# A nanobody against the sulfite reductase flavoprotein CysJ

The starting design is a 120-residue nanobody for which modelling finds no reliable placement on its target, the sulfite reductase [NADPH] flavoprotein alpha-component (CysJ) of Buchnera aphidicola subsp. Schizaphis graminum.

Target sequence, possibly a single domain: YKPAVATVLLNQKITGRNSTKDVHHIELDITNSNIVYTPGDALGVWYQNSSQLIKQILKLLSIRISDKVKVKDKIITIFEALKKNFELTTNTKHIIQKYTDVTQNKFLKKIISDNKKLNNYVKKTPLLKMIYDHPKKLSSQQLISILRPLKPRLYSISSSQSEMNDEVHITVGVVKKQISGTIHLGGSSSYLSQFLKIDDSVKIFVEEKSNFRLP

Starting nanobody: QVQLVESGGGMVQPGGSLRLSCAASGFTFSDEDMAWVRRAPGKGPEWVSQISGSGDSTSYADSVKGRFTISRDNAKNTLYLQMNSLKPEDTALYYCVKEYVEWGESYWAWGQGTQVTVSS

Here is the predicted structure of the unmutated complex.
Amino acid sequence: YKPAVATVLLNQKITGRNSTKDVHHIELDITNSNIVYTPGDALGVWYQNSSQLIKQILKLLSIRISDKVKVKDKIITIFEALKKNFELTTNTKHIIQKYTDVTQNKFLKKIISDNKKLNNYVKKTPLLKMIYDHPKKLSSQQLISILRPLKPRLYSISSSQSEMNDEVHITVGVVKKQISGTIHLGGSSSYLSQFLKIDDSVKIFVEEKSNFRLP
Amino acid sequence: QVQLVESGGGMVQPGGSLRLSCAASGFTFSDEDMAWVRRAPGKGPEWVSQISGSGDSTSYADSVKGRFTISRDNAKNTLYLQMNSLKPEDTALYYCVKEYVEWGESYWAWGQGTQVTVSS
């Protein structure tokens, strides 16, 4: 795929006030992007992590928001690195192993030594909850060494380019979950629905339908 | 692979009735909230109705309350929309939609749509 930049034309909640669902219809301007899509294709979206989530993680790890890190060939603040470059919601066995190695946490060592316990922990424990339960002072460079690169999220395209050549439309449900008294927001869903405003730019690509699979 | 296939659309006169069906496969149907969304010519999508996985909770857009009834048959993996007292304003492509929820992410998968045309 080839990444492109689109501009937000419309971001509208389409569920009524009586609905338990918070669903947004989002229209993106793809003029000058050279994007072509066909029925059944999906739109990949690179999202940004919320400032709130970033600050929660940094506070728990005793990392100053202005600390510098090297990402590829650039030196940037840890805040900027986490905003665009790394997954902050999904937990994996790899992440748990690395966090355990860096922190030497005794509880997590027991978890990773037993495959059944590890499998269950991965299912139940998003990244923020693991850090919340087992905080430790880390350097900014240690944190990014634990994390995985941000992966774009796929959304079904709800528009036809034959009718709307200059636009692509998607539908996004807002995710909020409370786990152990902590509210966990979806990364991509909160970015698209709540933080992305009309005229903002968003990085996208088209995933052809032959490659498209929903989880 | 998730599949949603709508059917039951067609042409009717104002005041008529239609029943839309959505055959679902590729997931545990009874676990999932479902919805109907419609798209009228030249307009954006409108959330018409939704139903919980168990069928115990439903909601409707104000424009269709009292006229449309959403239901599901979890034994047949089928979602329904009974549409009564149809108006020309109900003319639209009607989609069956399913919520996908990953950790921290949610989006809706769409079927192909079935056309409903209300005209005299």

Every structure and outcome here comes from computation, not from measurement. Residues are numbered sequentially along each chain rather than by an antibody scheme, and all substitutions are in the binder.

## Glutamate 32 to tyrosine and glutamine 50 to glutamate

After these two substitutions, the binder is predicted to bind far more tightly than the starting design. It now takes a defined position, with Glu50 of CDR2 hydrogen bonding to target Ser19 and Thr20, including the latter's backbone. A carboxylate suits such a cluster of hydroxyl and amide donors. Binder Tyr32, in CDR1, makes no consistent contact, but neither change can be credited alone. This mutant becomes the current lead.

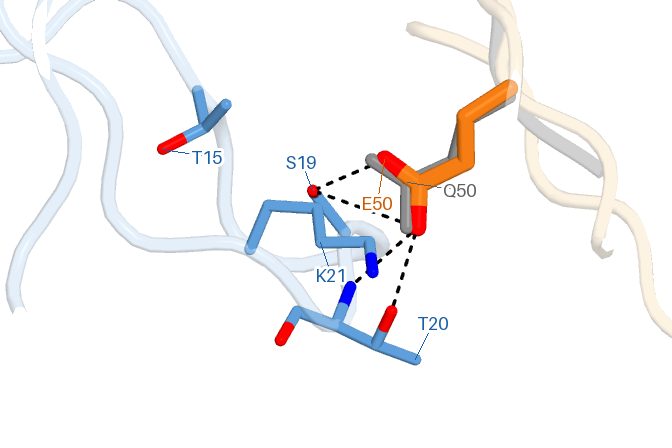
Glutamine 50 to glutamate, with the old side chain gray, the new one orange, and target Thr15, Ser19, Thr20 and Lys21 blue. Each close-up shows one of several predicted models, with close polar atoms joined by dashes; some don't hold up in repeat predictions, and the text doesn't count them.

## Alanine 109 to glutamine

In a word, the predicted effect of alanine 109 to glutamine is neutral. The CDR3 alanine only grazes target Ser156, whereas glutamine lies against target Phe212 and hydrogen bonds to its backbone. Packing lost by binder Trp103 and Glu105 may offset that gain. The current lead keeps alanine.

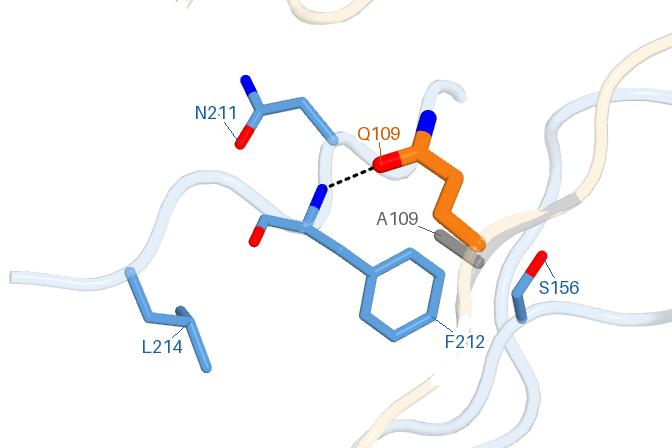
Alanine 109 to glutamine, with target Ser156, Asn211, Phe212 and Leu214.

## Tryptophan 108 to leucine

Tryptophan 108 to leucine yields a binder computed to be about equivalent to the current lead. The CDR3 tryptophan rests on target Lys21, Val23 and Thr171 and pairs with the Thr171 backbone. Leucine trades these contacts for a hydrogen bond from its own backbone to target Ser156. The large indole thus seems dispensable, though the substitution is not kept.

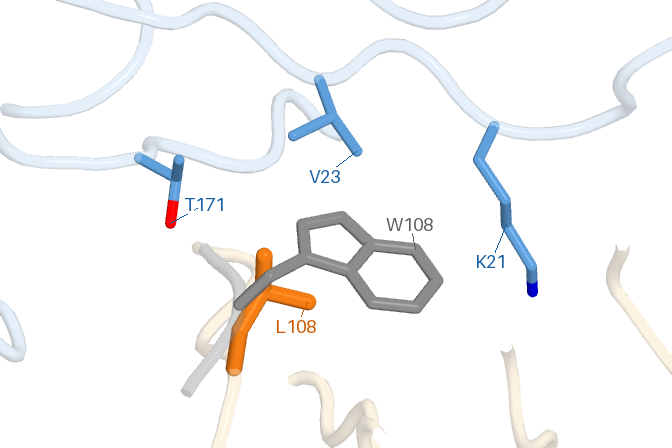
Tryptophan 108 to leucine, with target Lys21, Val23 and Thr171.

## Tyrosine 32 to glutamate and glutamate 50 to methionine

Under this pair of substitutions, predicted binding is far worse. The nanobody again lacks a reliable placement, so no new contacts can be read. Methionine cannot reproduce the carboxylate's hydrogen bonds to target Ser19 and Thr20, a plausible cause, although the negative charge restored at position 32 may also matter. The current lead stands.

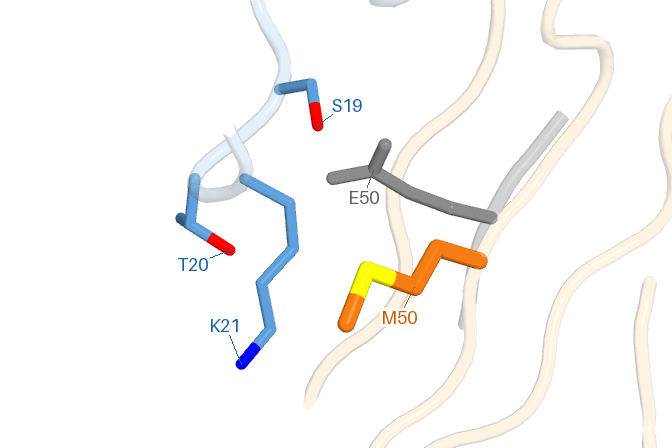
Glutamate 50 to methionine, with target Ser19, Thr20 and Lys21.

## Tryptophan 108 to asparagine

With asparagine in place of tryptophan 108, modelled affinity moves downward. Asn108 hydrogen bonds to target Thr171 and, through its backbone, to Ser156, but the indole's packing is gone. Binder Ser106 also loses its backbone pairing with target Gly173. Since leucine is tolerated, the likelier problem is polarity beside target Val23 rather than loss of the ring. The mutant is set aside.

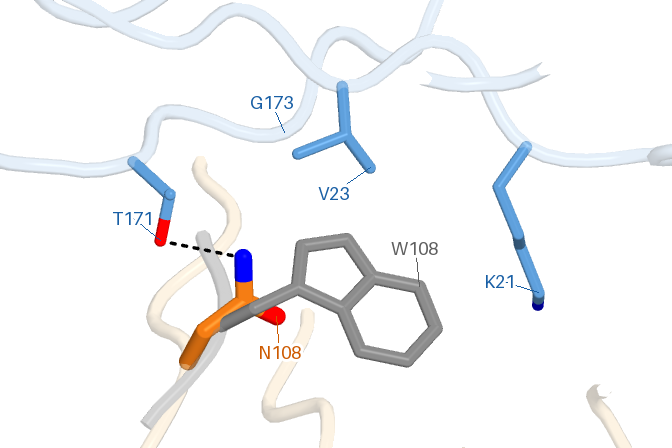
Tryptophan 108 to asparagine, with target Lys21, Val23, Thr171 and Gly173.

## Tryptophan 108 to phenylalanine

With tryptophan 108 changed to phenylalanine, the modelled binder appears to hold the target more tightly. The phenyl ring keeps contact with target Val23 and Thr171, leaves Lys21 and settles on Gly173, while the residue's backbone bonds to Ser156. A flat, nonpolar ring probably fits well over the space a glycine leaves on a strand. Elsewhere, binder Glu105 gains a hydrogen bond to target Ser189. Phe108 joins the current lead.

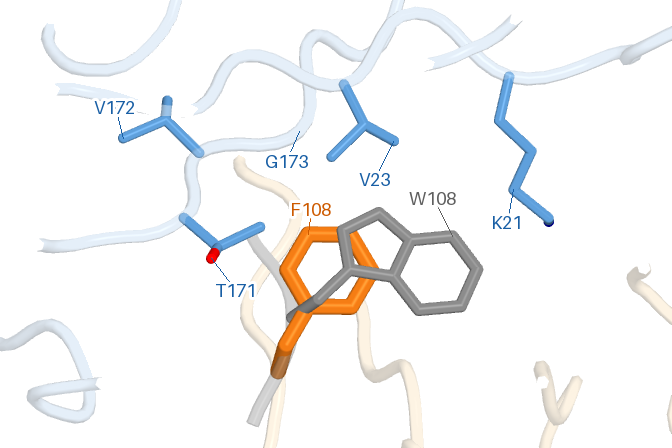
Tryptophan 108 to phenylalanine, with target Lys21, Val23, Thr171, Val172 and Gly173.

## Glutamate 50 to tryptophan and alanine 109 to asparagine

After these substitutions, the binder is expected to bind far more loosely. Trp50 still leans on target Lys21, as glutamate does in the current lead, but the hydrogen bonds to Ser19 and Thr20 vanish. Asn109, like alanine, merely brushes target Ser156. The contacts point toward position 50, though the two changes are not separated. Neither is kept.

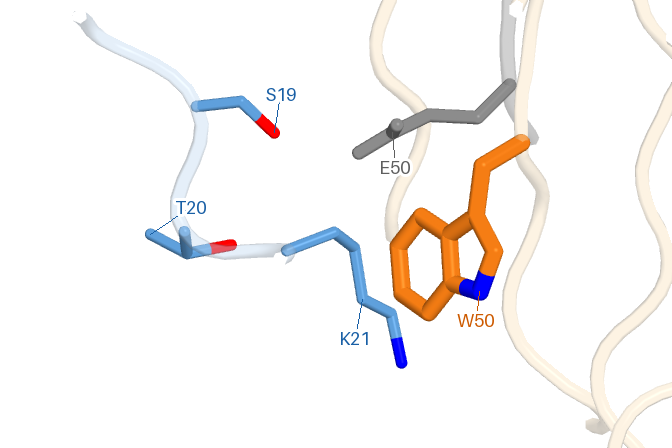
Glutamate 50 to tryptophan, with target Ser19, Thr20 and Lys21.

## Tyrosine 32 to leucine and glutamate 50 to tyrosine

In brief, the prediction for this double mutant is far worse. Position 32 gives up only a glancing touch on target Pro215. Tyr50 meets target Lys21, but its hydroxyl replaces none of the bonds to Ser19 and Thr20, and the salt bridge from binder Asp62 to target Arg17 also disappears. A bulky aromatic at 50 may unseat this whole target loop. The current lead is unchanged.

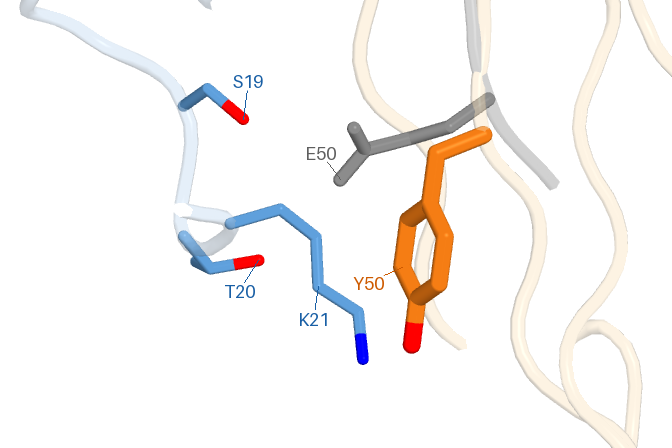
Glutamate 50 to tyrosine, with target Ser19, Thr20 and Lys21.

## Serine 106 to glycine and alanine 109 to serine

Applied together, these CDR3 substitutions yield a binder predicted to be tighter. Gly106 preserves the backbone pairing with target Gly173 while shedding serine's packing there, and Ser109 skims target Ser156 and Leu214 just as alanine does. These local contacts do not explain the gain. Glycine's flexibility may let the loop resettle, since binder Trp103 moves from target Arg153 onto Val122, Thr125 and Pro126, but the credit belongs to the pair. Both enter the current lead.

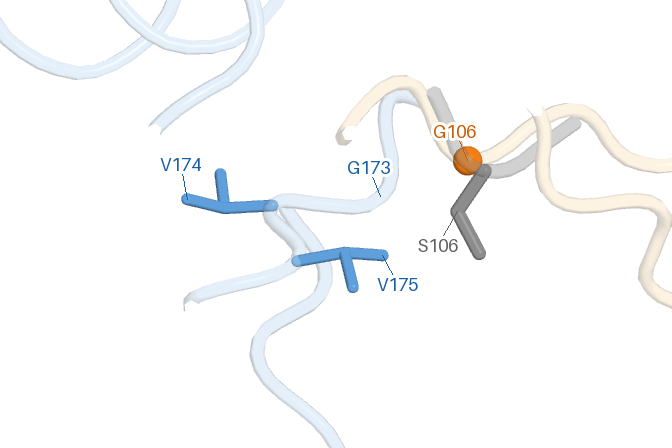
Serine 106 to glycine, with target Gly173, Val174 and Val175.

## Phenylalanine 108 to aspartate and serine 109 to alanine

Under these two substitutions, computed binding is far worse, and the complex has no dependable arrangement. Phe108 covers target Val23 and the strand from Thr171 to Gly173, where burying a carboxylate would strip it of water with little in return. Earlier leads dock with Ala109, so aspartate is the stronger suspect. Neither change is carried forward.

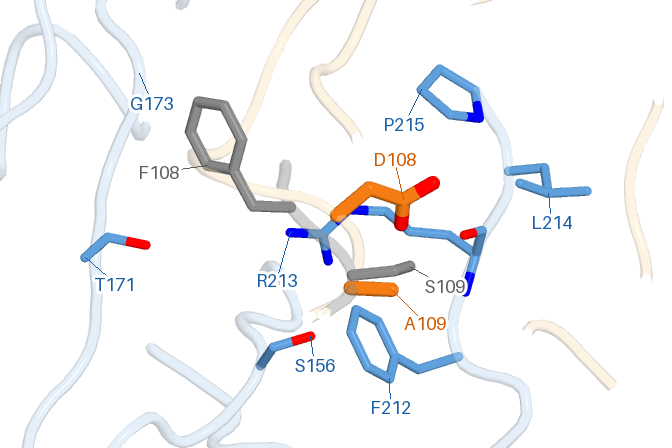
Phenylalanine 108 to aspartate and serine 109 to alanine, with target Ser156, Thr171, Gly173 and Phe212 through Pro215.

## Tryptophan 103 to tyrosine and glycine 106 to threonine

With this CDR3 pair, predicted affinity falls. Trp103 spans target Thr90, Asn91, Val122, Thr125 and Pro126, whereas tyrosine rests on Arg153. Thr106 keeps the backbone bond to target Gly173 and adds packing there, but binder Gly104 loses its bonds to target Val175 and Ser189. A branched threonine may constrain the loop, although its effect is not isolated. The current lead is retained.

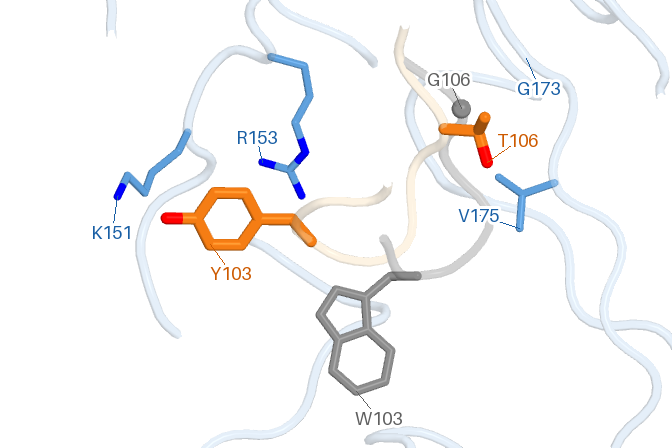
Tryptophan 103 to tyrosine and glycine 106 to threonine, with the old binder laid onto the new pose beside target Lys151, Arg153, Gly173 and Val175.

## Aspartate 33 to asparagine

With aspartate 33 changed to asparagine, the modelled binder appears to bind far less tightly. The CDR1 aspartate presses against target Lys21 and forms a salt bridge with it, while asparagine scarcely reaches it. Binder Glu50 takes up a salt bridge to that lysine but lets go of target Ser19. Because aspartate and asparagine are nearly identical in shape, the missing charge is the likely cause. Asp33 stays.

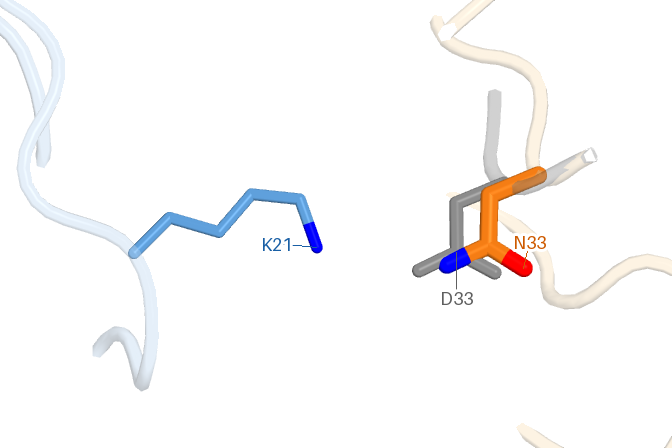
Aspartate 33 to asparagine, with target Lys21.

## Tyrosine 107 to tryptophan and phenylalanine 108 to histidine

After these neighbouring CDR3 substitutions, the binder is predicted to bind much more loosely. Trp107 retains tyrosine's contacts with target Leu154 and Tyr155 but loses Arg153 and Leu214. His108 gains a hydrogen bond to the backbone of target Gly173 while releasing Val23 and Val172. Both rings lose packing, so either may contribute, and aromaticity alone seems insufficient. The mutant is dropped.

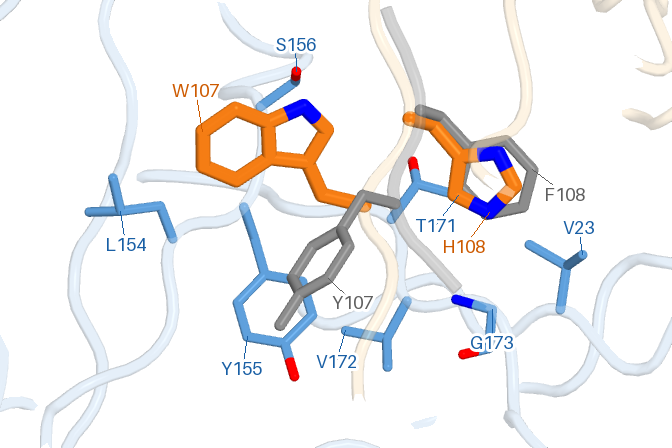
Tyrosine 107 to tryptophan and phenylalanine 108 to histidine, with target Val23, Leu154 through Ser156 and Thr171 through Gly173.

## Tryptophan 103 to serine

Summed up in a word, tryptophan 103 to serine is predicted to be neutral. The indole's broad packing gives way to a backbone hydrogen bond to target Thr90, and new packing of binder Glu105 against target Arg153 and Gly187 may compensate. A side chain with extensive contacts can therefore be replaceable. Binder Gly104 loses the same bonds as in the Tyr103 and Thr106 mutant, so those losses alone probably do not explain that decline. The current lead keeps tryptophan.

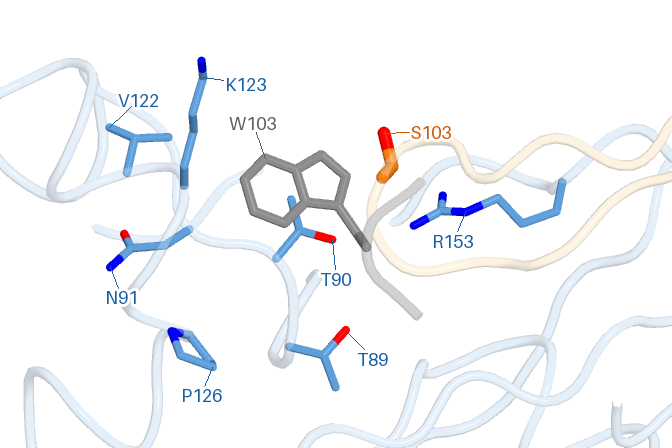
Tryptophan 103 to serine, with target Thr89, Thr90, Asn91, Val122, Lys123, Pro126 and Arg153.

## The resulting design and the target's preferences

The best design is the lead formed by serine 106 to glycine and alanine 109 to serine, which also carries Tyr32, Glu50 and Phe108. Its interface is modelled with confidence, and its predicted binding is far better than that of the starting design.

Final sequence: QVQLVESGGGMVQPGGSLRLSCAASGFTFSDYDMAWVRRAPGKGPEWVSEISGSGDSTSYADSVKGRFTISRDNAKNTLYLQMNSLKPEDTALYYCVKEYVEWGEGYFSWGQGTQVTVSS

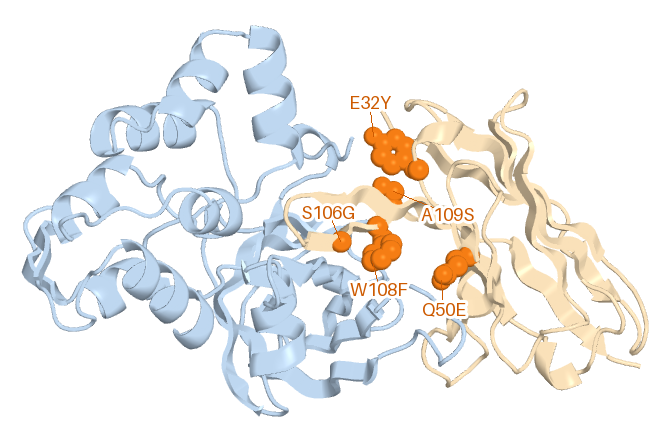
The whole final complex, with the target pale blue, the binder pale orange and the side chains that differ from the start as orange spheres.

The predictions favor acidic side chains facing the target loop from Arg17 to Lys21. Binder Asp33 pairs with the lysine, alongside Glu99, and even its neutral amide is a poor replacement. Binder Glu50 engages target Ser19 and Thr20. Methionine, tryptophan and tyrosine at 50 all accompany large predicted losses, though each comes with a second substitution.

Along the target strand from Thr171 to Val175, the predictions favor a CDR3 that pairs backbone to backbone, here through Gly104 and Gly106, and presents a hydrophobic side chain at 108. Phenylalanine does best there, leucine and tryptophan are serviceable, and polar or charged residues are best avoided. Glycine at 106 is favored together with serine at 109.

Binder Tyr107 and Glu105 extend the modelled interface around target Arg153, and framework residues Arg39, Pro45, Trp47 and Asp62 add salt bridges and packing, although none of these is varied alone. Binder positions 103 and 109 look more permissive, each accepting a very different side chain with little predicted change.